# Substitutions in a minibinder against a Marinimicrobia pyrophosphokinase

Target sequence: MTLVALSLGSNLDQPETQVRQALTRIEQVFTNFRASSLYLTQPVGGPDQPDFVNAGAVIETSLEPAALMTYFHKLEVEFGREPSPERNLPRTLDIDLIFYGNTIHDAPELTIPHPRFHERRFVLEPLAEIAPQLIDPLSGKTIRQLLIDCPDQHRVFRTSH

Starting binder: QPPREYSKEEKAELMSDFKEEFDKVLENPNPETIKAFVEEMAKHLGGSPEEFKSLLKQAVKSDDPKVAAAGELFLGLYFIFIDQ

Modelled complex:
Amino acid sequence: MTLVALSLGSNLDQPETQVRQALTRIEQVFTNFRASSLYLTQPVGGPDQPDFVNAGAVIETSLEPAALMTYFHKLEVEFGREPSPERNLPRTLDIDLIFYGNTIHDAPELTIPHPRFHERRFVLEPLAEIAPQLIDPLSGKTIRQLLIDCPDQHRVFRTSH
Amino acid sequence: QPPREYSKEEKAELMSDFKEEFDKVLENPNPETIKAFVEEMAKHLGGSPEEFKSLLKQAVKSDDPKVAAAGELFLGLYFIFIDQ
Repeated sequence: MTLVALSLGSNLDQPETQVRQALTRIEQVFTNFRASSLYLTQPVGGPDQPDFVNAGAVIETSLEPAALMTYFHKLEVEFGREPSPERNLPRTLDIDLIFYGNTIHDAPELTIPHPRFHERRFVLEPLAEIAPQLIDPLSGKTIRQLLIDCPDQHRVFRTSH
Repeated sequence: QPPREYSKEEKAELMSDFKEEFDKVLENPNPETIKAFVEEMAKHLGGSPEEFKSLLKQAVKSDDPKVAAAGELFLGLYFIFIDQ
């Protein structure tokens, strides 16, 4: 079993419901599941997008990284589908693989740890809630240390219960 | 009726019976191959969604990493294609 850190986000079609349902699906499949609170976050790169809902999760898995990513891509597609004959609304449930144990992998189709997570407060805040002592194998820093050093100044707000 | 509990021996026998297809899915995971295998396994177990889901939930807790990986993959696909 390998410990895996994930980041989830949505800003369309009831994003709190989308993220909560995605977390439930992940919990039903994987062992040692832990999830953060939901966070309301301001989009990076412009004022004209809806706010995101973000969460972090930790699981244990025996799946290799490629198979795990295939599953998460299928789950994203499920959440993007409408039961309507018109597929008018894009879906933006995103599930990012942040850590896969202590693996360092750098390939065009899959980079582990995620290449930009350390610059993203909306990734680090939720993960720091549930796993502040997880160590980034690239820097040797804990998630808590990465959050302290994070250059991203955008506020993230833990939603009410 | 509660789903049947499968022994380590029964889980291993099932994997042996589907070994070639199992190895294809684990070696090169593909949505069509995964879907076909999930459908074939459900059919082999008598077509009961509950029995198939129970086998997969037991498999994810296996001490054998290959069985656990297969269980995780197919349980995830079960919720996508069979049980919503």

The target is 2-amino-4-hydroxy-6-hydroxymethyldihydropteridine pyrophosphokinase from Candidatus Marinimicrobia, and the 84-residue minibinder meets it mainly through helix 4. On the target, one end of the site is loop and strand: Met1, Phe30, Thr31 and the stretch from Glu60 to Leu63. The rest lies on two helices, one carrying Arg25, Gln28 and Val29, the other Tyr71, Lys74, Leu75 and Glu78.

All structures and outcomes here are computed predictions, with no binding measurements behind them. Each variant is made from, and compared with, the baseline, meaning the best design so far.

## Helix 4 opposite target Thr61 and Ser62

Ala68→Lys increases predicted affinity by a wide margin. The binder's alanine only grazes target Met1 and Ser62. Lysine lies against Met1, Glu60, Thr61 and Ser62, donates a hydrogen bond to Thr31 and forms a salt bridge with Glu60. The likely benefit is that a longer, polar side chain reaches a surface that a methyl group leaves unused. Lys68 joins the baseline.

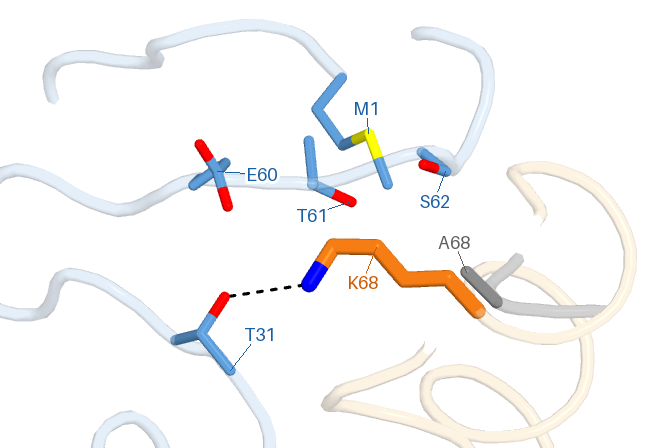
Ala68→Lys, with the old side chain gray, the new one orange, and target Met1, Thr31, Glu60, Thr61 and Ser62 blue. The close-ups each come from a single predicted structure, whose polar contacts are dashed; some don't hold up in repeat predictions, and the text doesn't count them.

With Ala69→Tyr, one position along, predicted affinity decreases sharply. Alanine fits against target Ser62, while the tyrosine variant cannot be placed reliably on the target. The helix probably runs too close to this loop to admit a ring, so Ala69 stays.

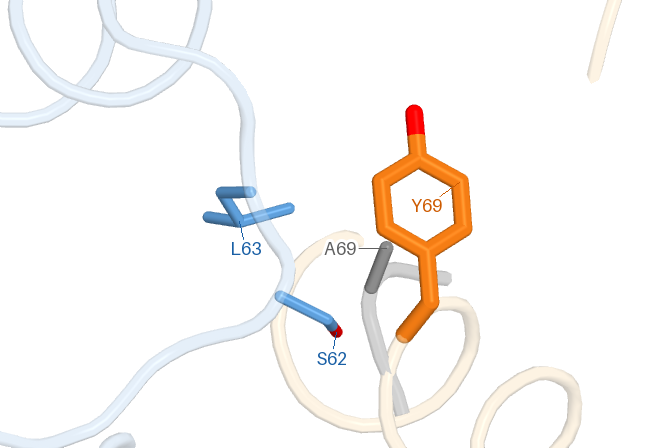
Ala69→Tyr beside target Ser62 and Leu63.

Glu72→Val brings a large decrease in predicted affinity. The binder's glutamate rests against target Phe30, Thr61 and Leu63, hydrogen bonding to Thr61 and to the backbone of Ser62 and Leu63. Valine's side chain can make none of those bonds, which may be why no dependable complex emerges. Glu72 is retained.

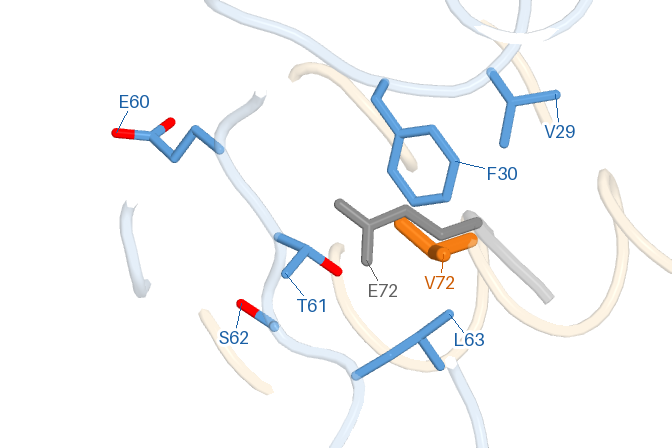
Glu72→Val, overlaid on the earlier design's pose, near target Phe30, Thr61, Ser62 and Leu63.

## The middle of helix 4

Gly76→Leu decreases predicted affinity steeply. Glycine just brushes target Val29 and Tyr71, one on each helix of the site, and with leucine the binding mode becomes uncertain. Light contact need not mean there is a cavity to fill: having no side chain may be what lets the binder approach so closely. The baseline keeps glycine.

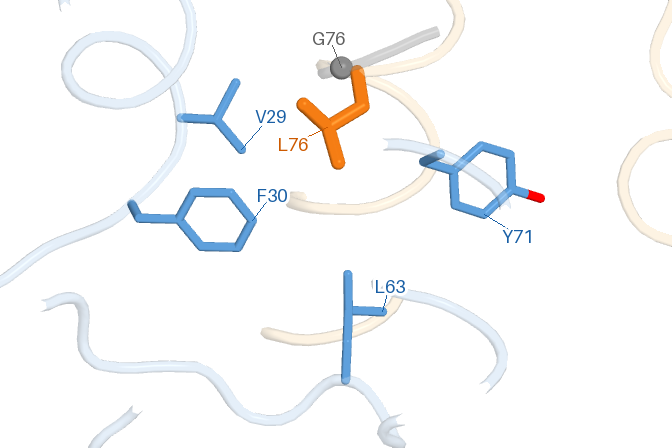
Gly76→Leu among target Val29, Phe30, Leu63 and Tyr71.

For binder Leu75→Ile, the result is a large decrease in predicted affinity. Leucine makes hydrophobic contact with target Val29, whereas the variant has no trustworthy docked position. Isoleucine is the same size but branches next to the backbone, so shape or weaker helix preference is the likely problem. Leucine remains.

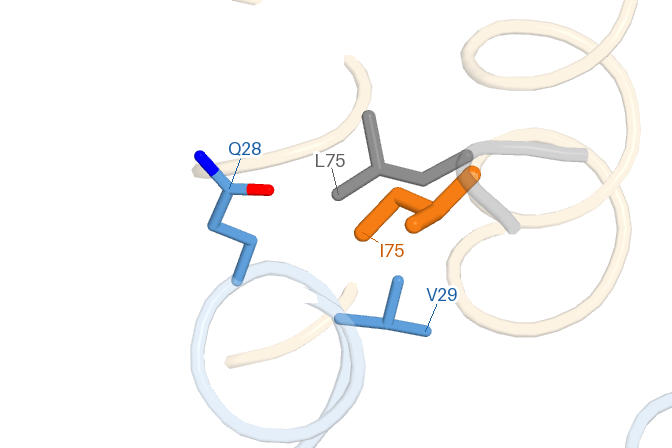
Binder Leu75→Ile, superimposed on the earlier pose, with target Gln28 and Val29.

Glu72→His lowers predicted affinity greatly and is discarded. The variant finds no convincing fit in place of glutamate's bonds to target Thr61 and the adjoining backbone. Histidine can hydrogen bond, but its rigid, mostly neutral ring probably cannot reproduce the geometry of a carboxylate.

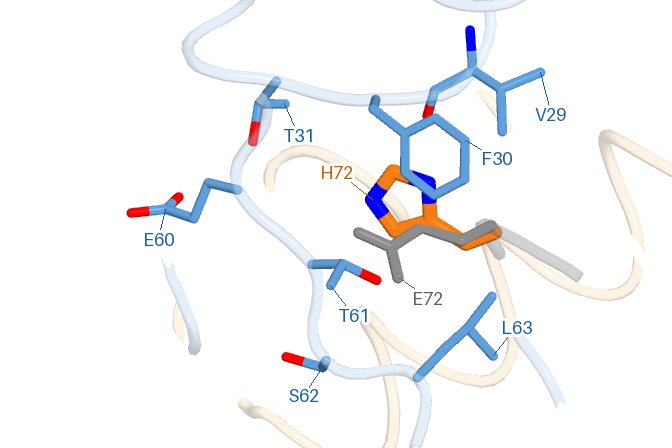
Glu72→His, placed on the earlier pose, near target Phe30, Thr31 and Glu60 through Leu63.

With Glu72→Lys, predicted affinity again decreases heavily, and the baseline stands. No reliable complex is modelled. Backbone NH groups in the target's Ser62–Leu63 loop would need an acceptor such as glutamate, and lysine offers only a positively charged donor, a plausible mismatch.

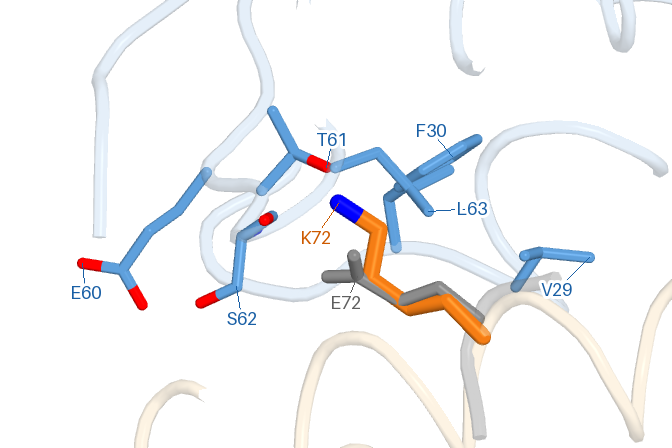
Glu72→Lys, laid over the earlier pose, facing target Phe30 and Glu60 through Leu63.

Asp63→Leu + Glu72→Asp produces a large decrease in predicted affinity. Binder Asp63 sits in a loop and scarcely meets target Met1, while Glu72 bonds to target Thr61 and the backbone beyond it. The variant's placement is unresolved, and this pair alone cannot show whether the hydrophobic loop residue or the shorter acid is responsible. Neither is kept.

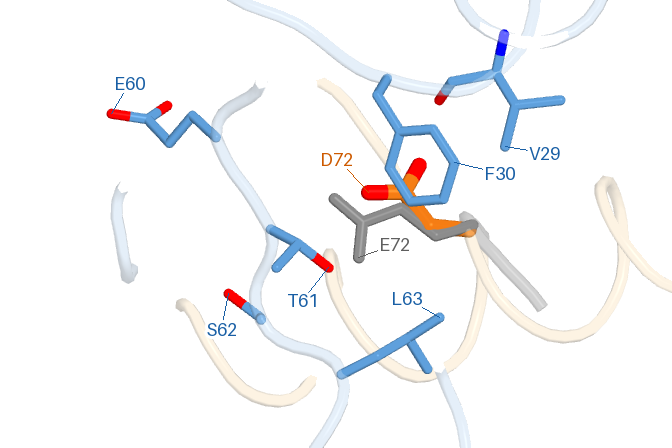
Glu72→Asp from the paired substitution, overlaid on the earlier pose, with target Phe30, Thr61, Ser62 and Leu63.

## Helix 4 along the target's helices and strand

Leu77→Ile decreases predicted affinity sharply and is set aside. Binder Leu77 has only glancing contact with target Tyr71 and Lys74, yet the variant loses any well-defined binding mode. Those contacts do not explain so large an effect, though branching near the backbone might disturb the binder's own helix.

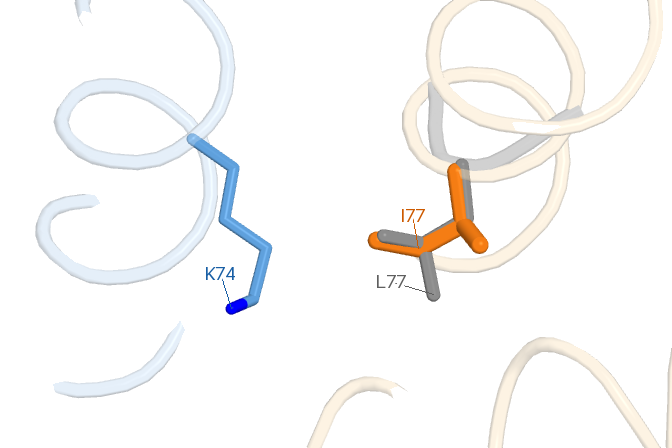
Leu77→Ile next to target Lys74.

Phe79→Gly leaves predicted affinity about the same. The binder's ring lies across target Arg25, Gln28 and Val29; glycine gives up that packing, and its backbone hydrogen bonds to Arg25. Either the new bond compensates or the ring contributes less than its size suggests. With no clear gain, Phe79 stays.

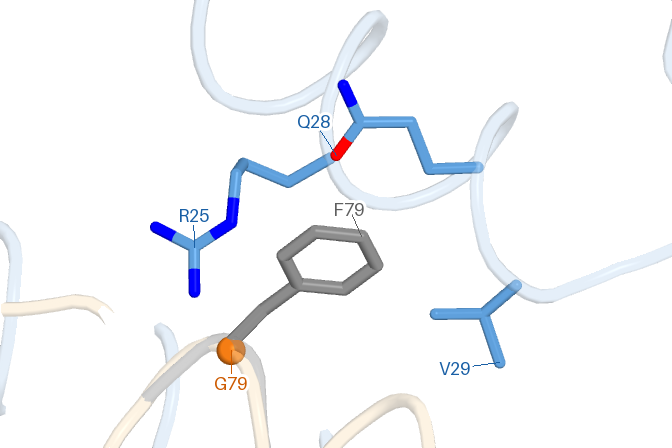
Phe79→Gly opposite target Arg25, Gln28 and Val29.

After Leu77→Ala, predicted affinity falls far below the baseline, so leucine is retained. Its faint contact with target Tyr71 and Lys74 gives way to an uncertain complex. Taken with the isoleucine result, this suggests that the position needs both bulk and a suitable shape, perhaps for packing within the binder.

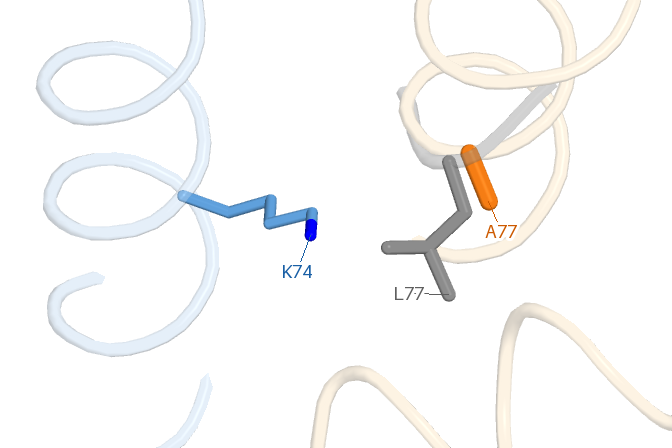
Leu77→Ala alongside target Lys74.

Glu72→Asp on its own causes a large decrease in predicted affinity and is dropped. The variant has no dependable placement, so this substitution could by itself account for the earlier pair's result. Aspartate keeps the charge but is one methylene shorter, and probably cannot reach target Thr61 and the loop backbone as glutamate does.

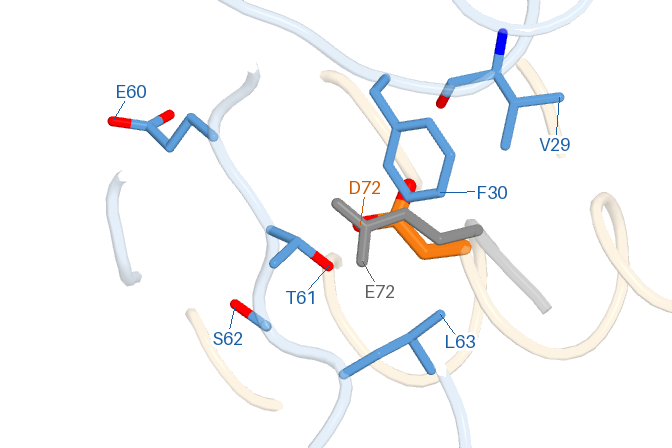
Glu72→Asp alone, superimposed on the earlier pose, near target Phe30, Thr61, Ser62 and Leu63.

## The end of helix 4 near target Lys74

Phe81→Tyr increases predicted affinity. Phenylalanine sits against target Lys74, whereas tyrosine only skims it, so the contacts do not account for the gain. The added hydroxyl may suit a partly exposed position near the binder's C-terminus. Tyr81 is carried forward with Lys68.

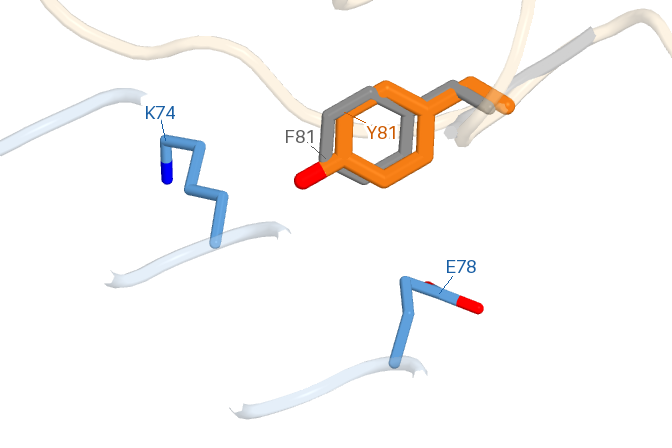
Phe81→Tyr with target Lys74 and Glu78.

With Ile80→Arg, predicted affinity decreases greatly. Isoleucine nestles against target Tyr71, Lys74, Leu75 and Glu78, and arginine trades that packing for a salt bridge with Glu78. Elsewhere, binder Pro29 loses contact with target Lys74, and binder Ala69 with target Leu63. The charge pair appears to be poor compensation for a hydrophobic fit that helps seat the whole binder. Ile80 stays.

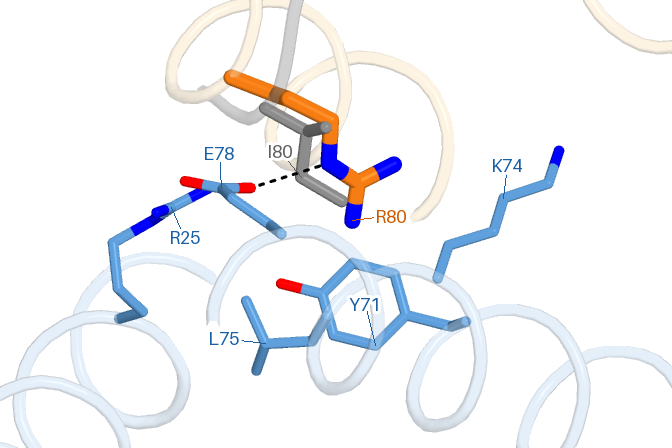
Ile80→Arg among target Arg25, Tyr71, Lys74, Leu75 and Glu78.

## The polar surface around target Ser62

Lys68→Gln leaves predicted affinity essentially unchanged. Glutamine gives up lysine's contact with target Thr61, its hydrogen bond to Thr31 and its salt bridge with Glu60, but still lies against Met1 and Ser62 and gains a hydrogen bond to Ser62. Reach and polar contact therefore seem to matter more than positive charge. The baseline keeps Lys68.

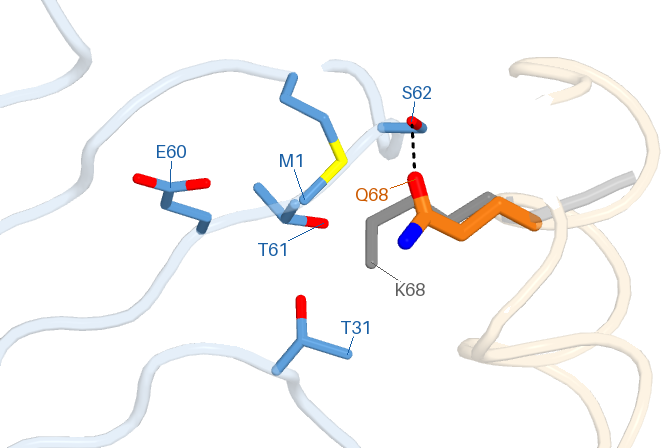
Lys68→Gln beside target Met1, Thr31, Glu60, Thr61 and Ser62.

Glu72→Arg gives a steep decrease in predicted affinity and is not adopted. Glutamate bonds to target Thr61 and the Ser62 backbone in this baseline, while the arginine variant cannot be positioned with confidence. Like lysine, it puts a long, positive donor where an acceptor seems to be needed.

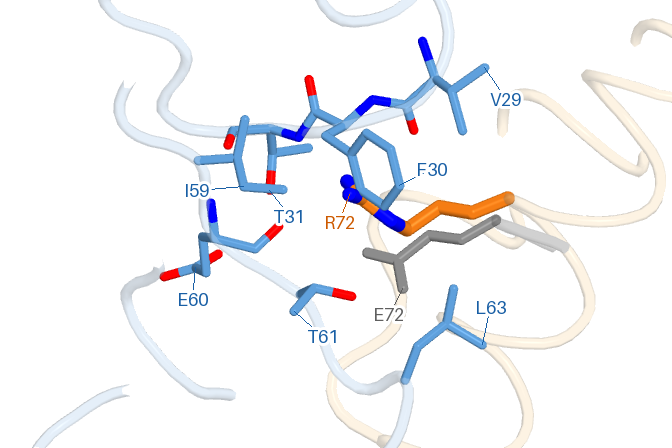
Glu72→Arg, overlaid on the earlier pose, near target Phe30, Thr31, Glu60, Thr61 and Leu63.

## Helix 3 and the face toward target Tyr71

Pro49→Lys + Leu77→Phe increases predicted affinity, and both enter the baseline. Binder position 49, in helix 3, has no persistent target contact before or after. At position 77, phenylalanine settles against target Tyr71, which leucine only grazes. Aromatic packing is a plausible source of the gain, but replacing proline could also steady helix 3, and neither substitution is tested alone.

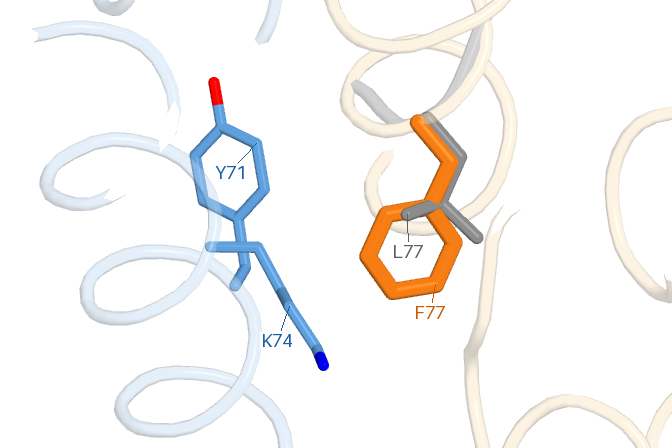
Leu77→Phe with target Tyr71 and Lys74.

## The whole interface

The best design carries Pro49→Lys + Ala68→Lys + Leu77→Phe + Phe81→Tyr. Its predicted affinity is far above that of the starting binder, and its interface is modelled with confidence.

Final binder: QPPREYSKEEKAELMSDFKEEFDKVLENPNPETIKAFVEEMAKHLGGSKEEFKSLLKQAVKSDDPKVKAAGELFLGFYFIYIDQ

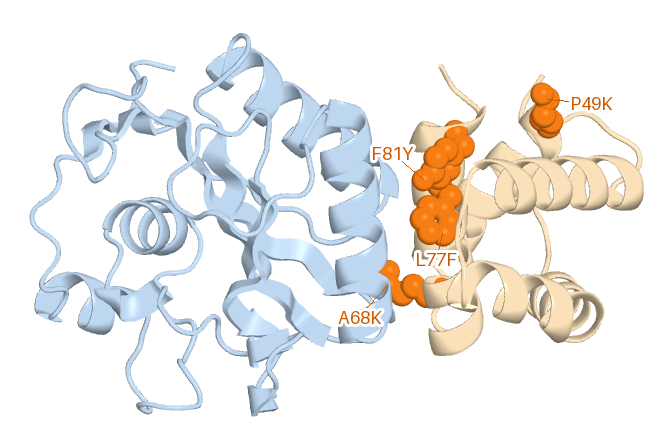
The final complex, with the target pale blue, the binder pale orange, and side chains that differ from the start as orange spheres.

The predictions favor a closely seated helix with glutamate at binder position 72, hydrogen bonded to target Thr61 and the Ser62 backbone. Both length and chemistry appear to count, since Asp, Val, His, Lys and Arg all sharply decrease predicted affinity. Binder position 68 favors a long polar side chain, Lys or Gln, that reaches target Met1 and Ser62.

Farther along, the favored contacts are hydrophobic: binder Leu75 against target Val29, and binder Ile80 against target Tyr71, Lys74, Leu75 and Glu78. Binder position 77 accepts Leu or, tested only alongside Lys49, Phe. Tyrosine is preferred to phenylalanine at 81, while the ring at 79 appears dispensable. In the binder, the predictions argue against bulk at Ala69 or Gly76, isoleucine at 75 or 77, alanine at 77, and exchanging the packing of Ile80 for a salt bridge.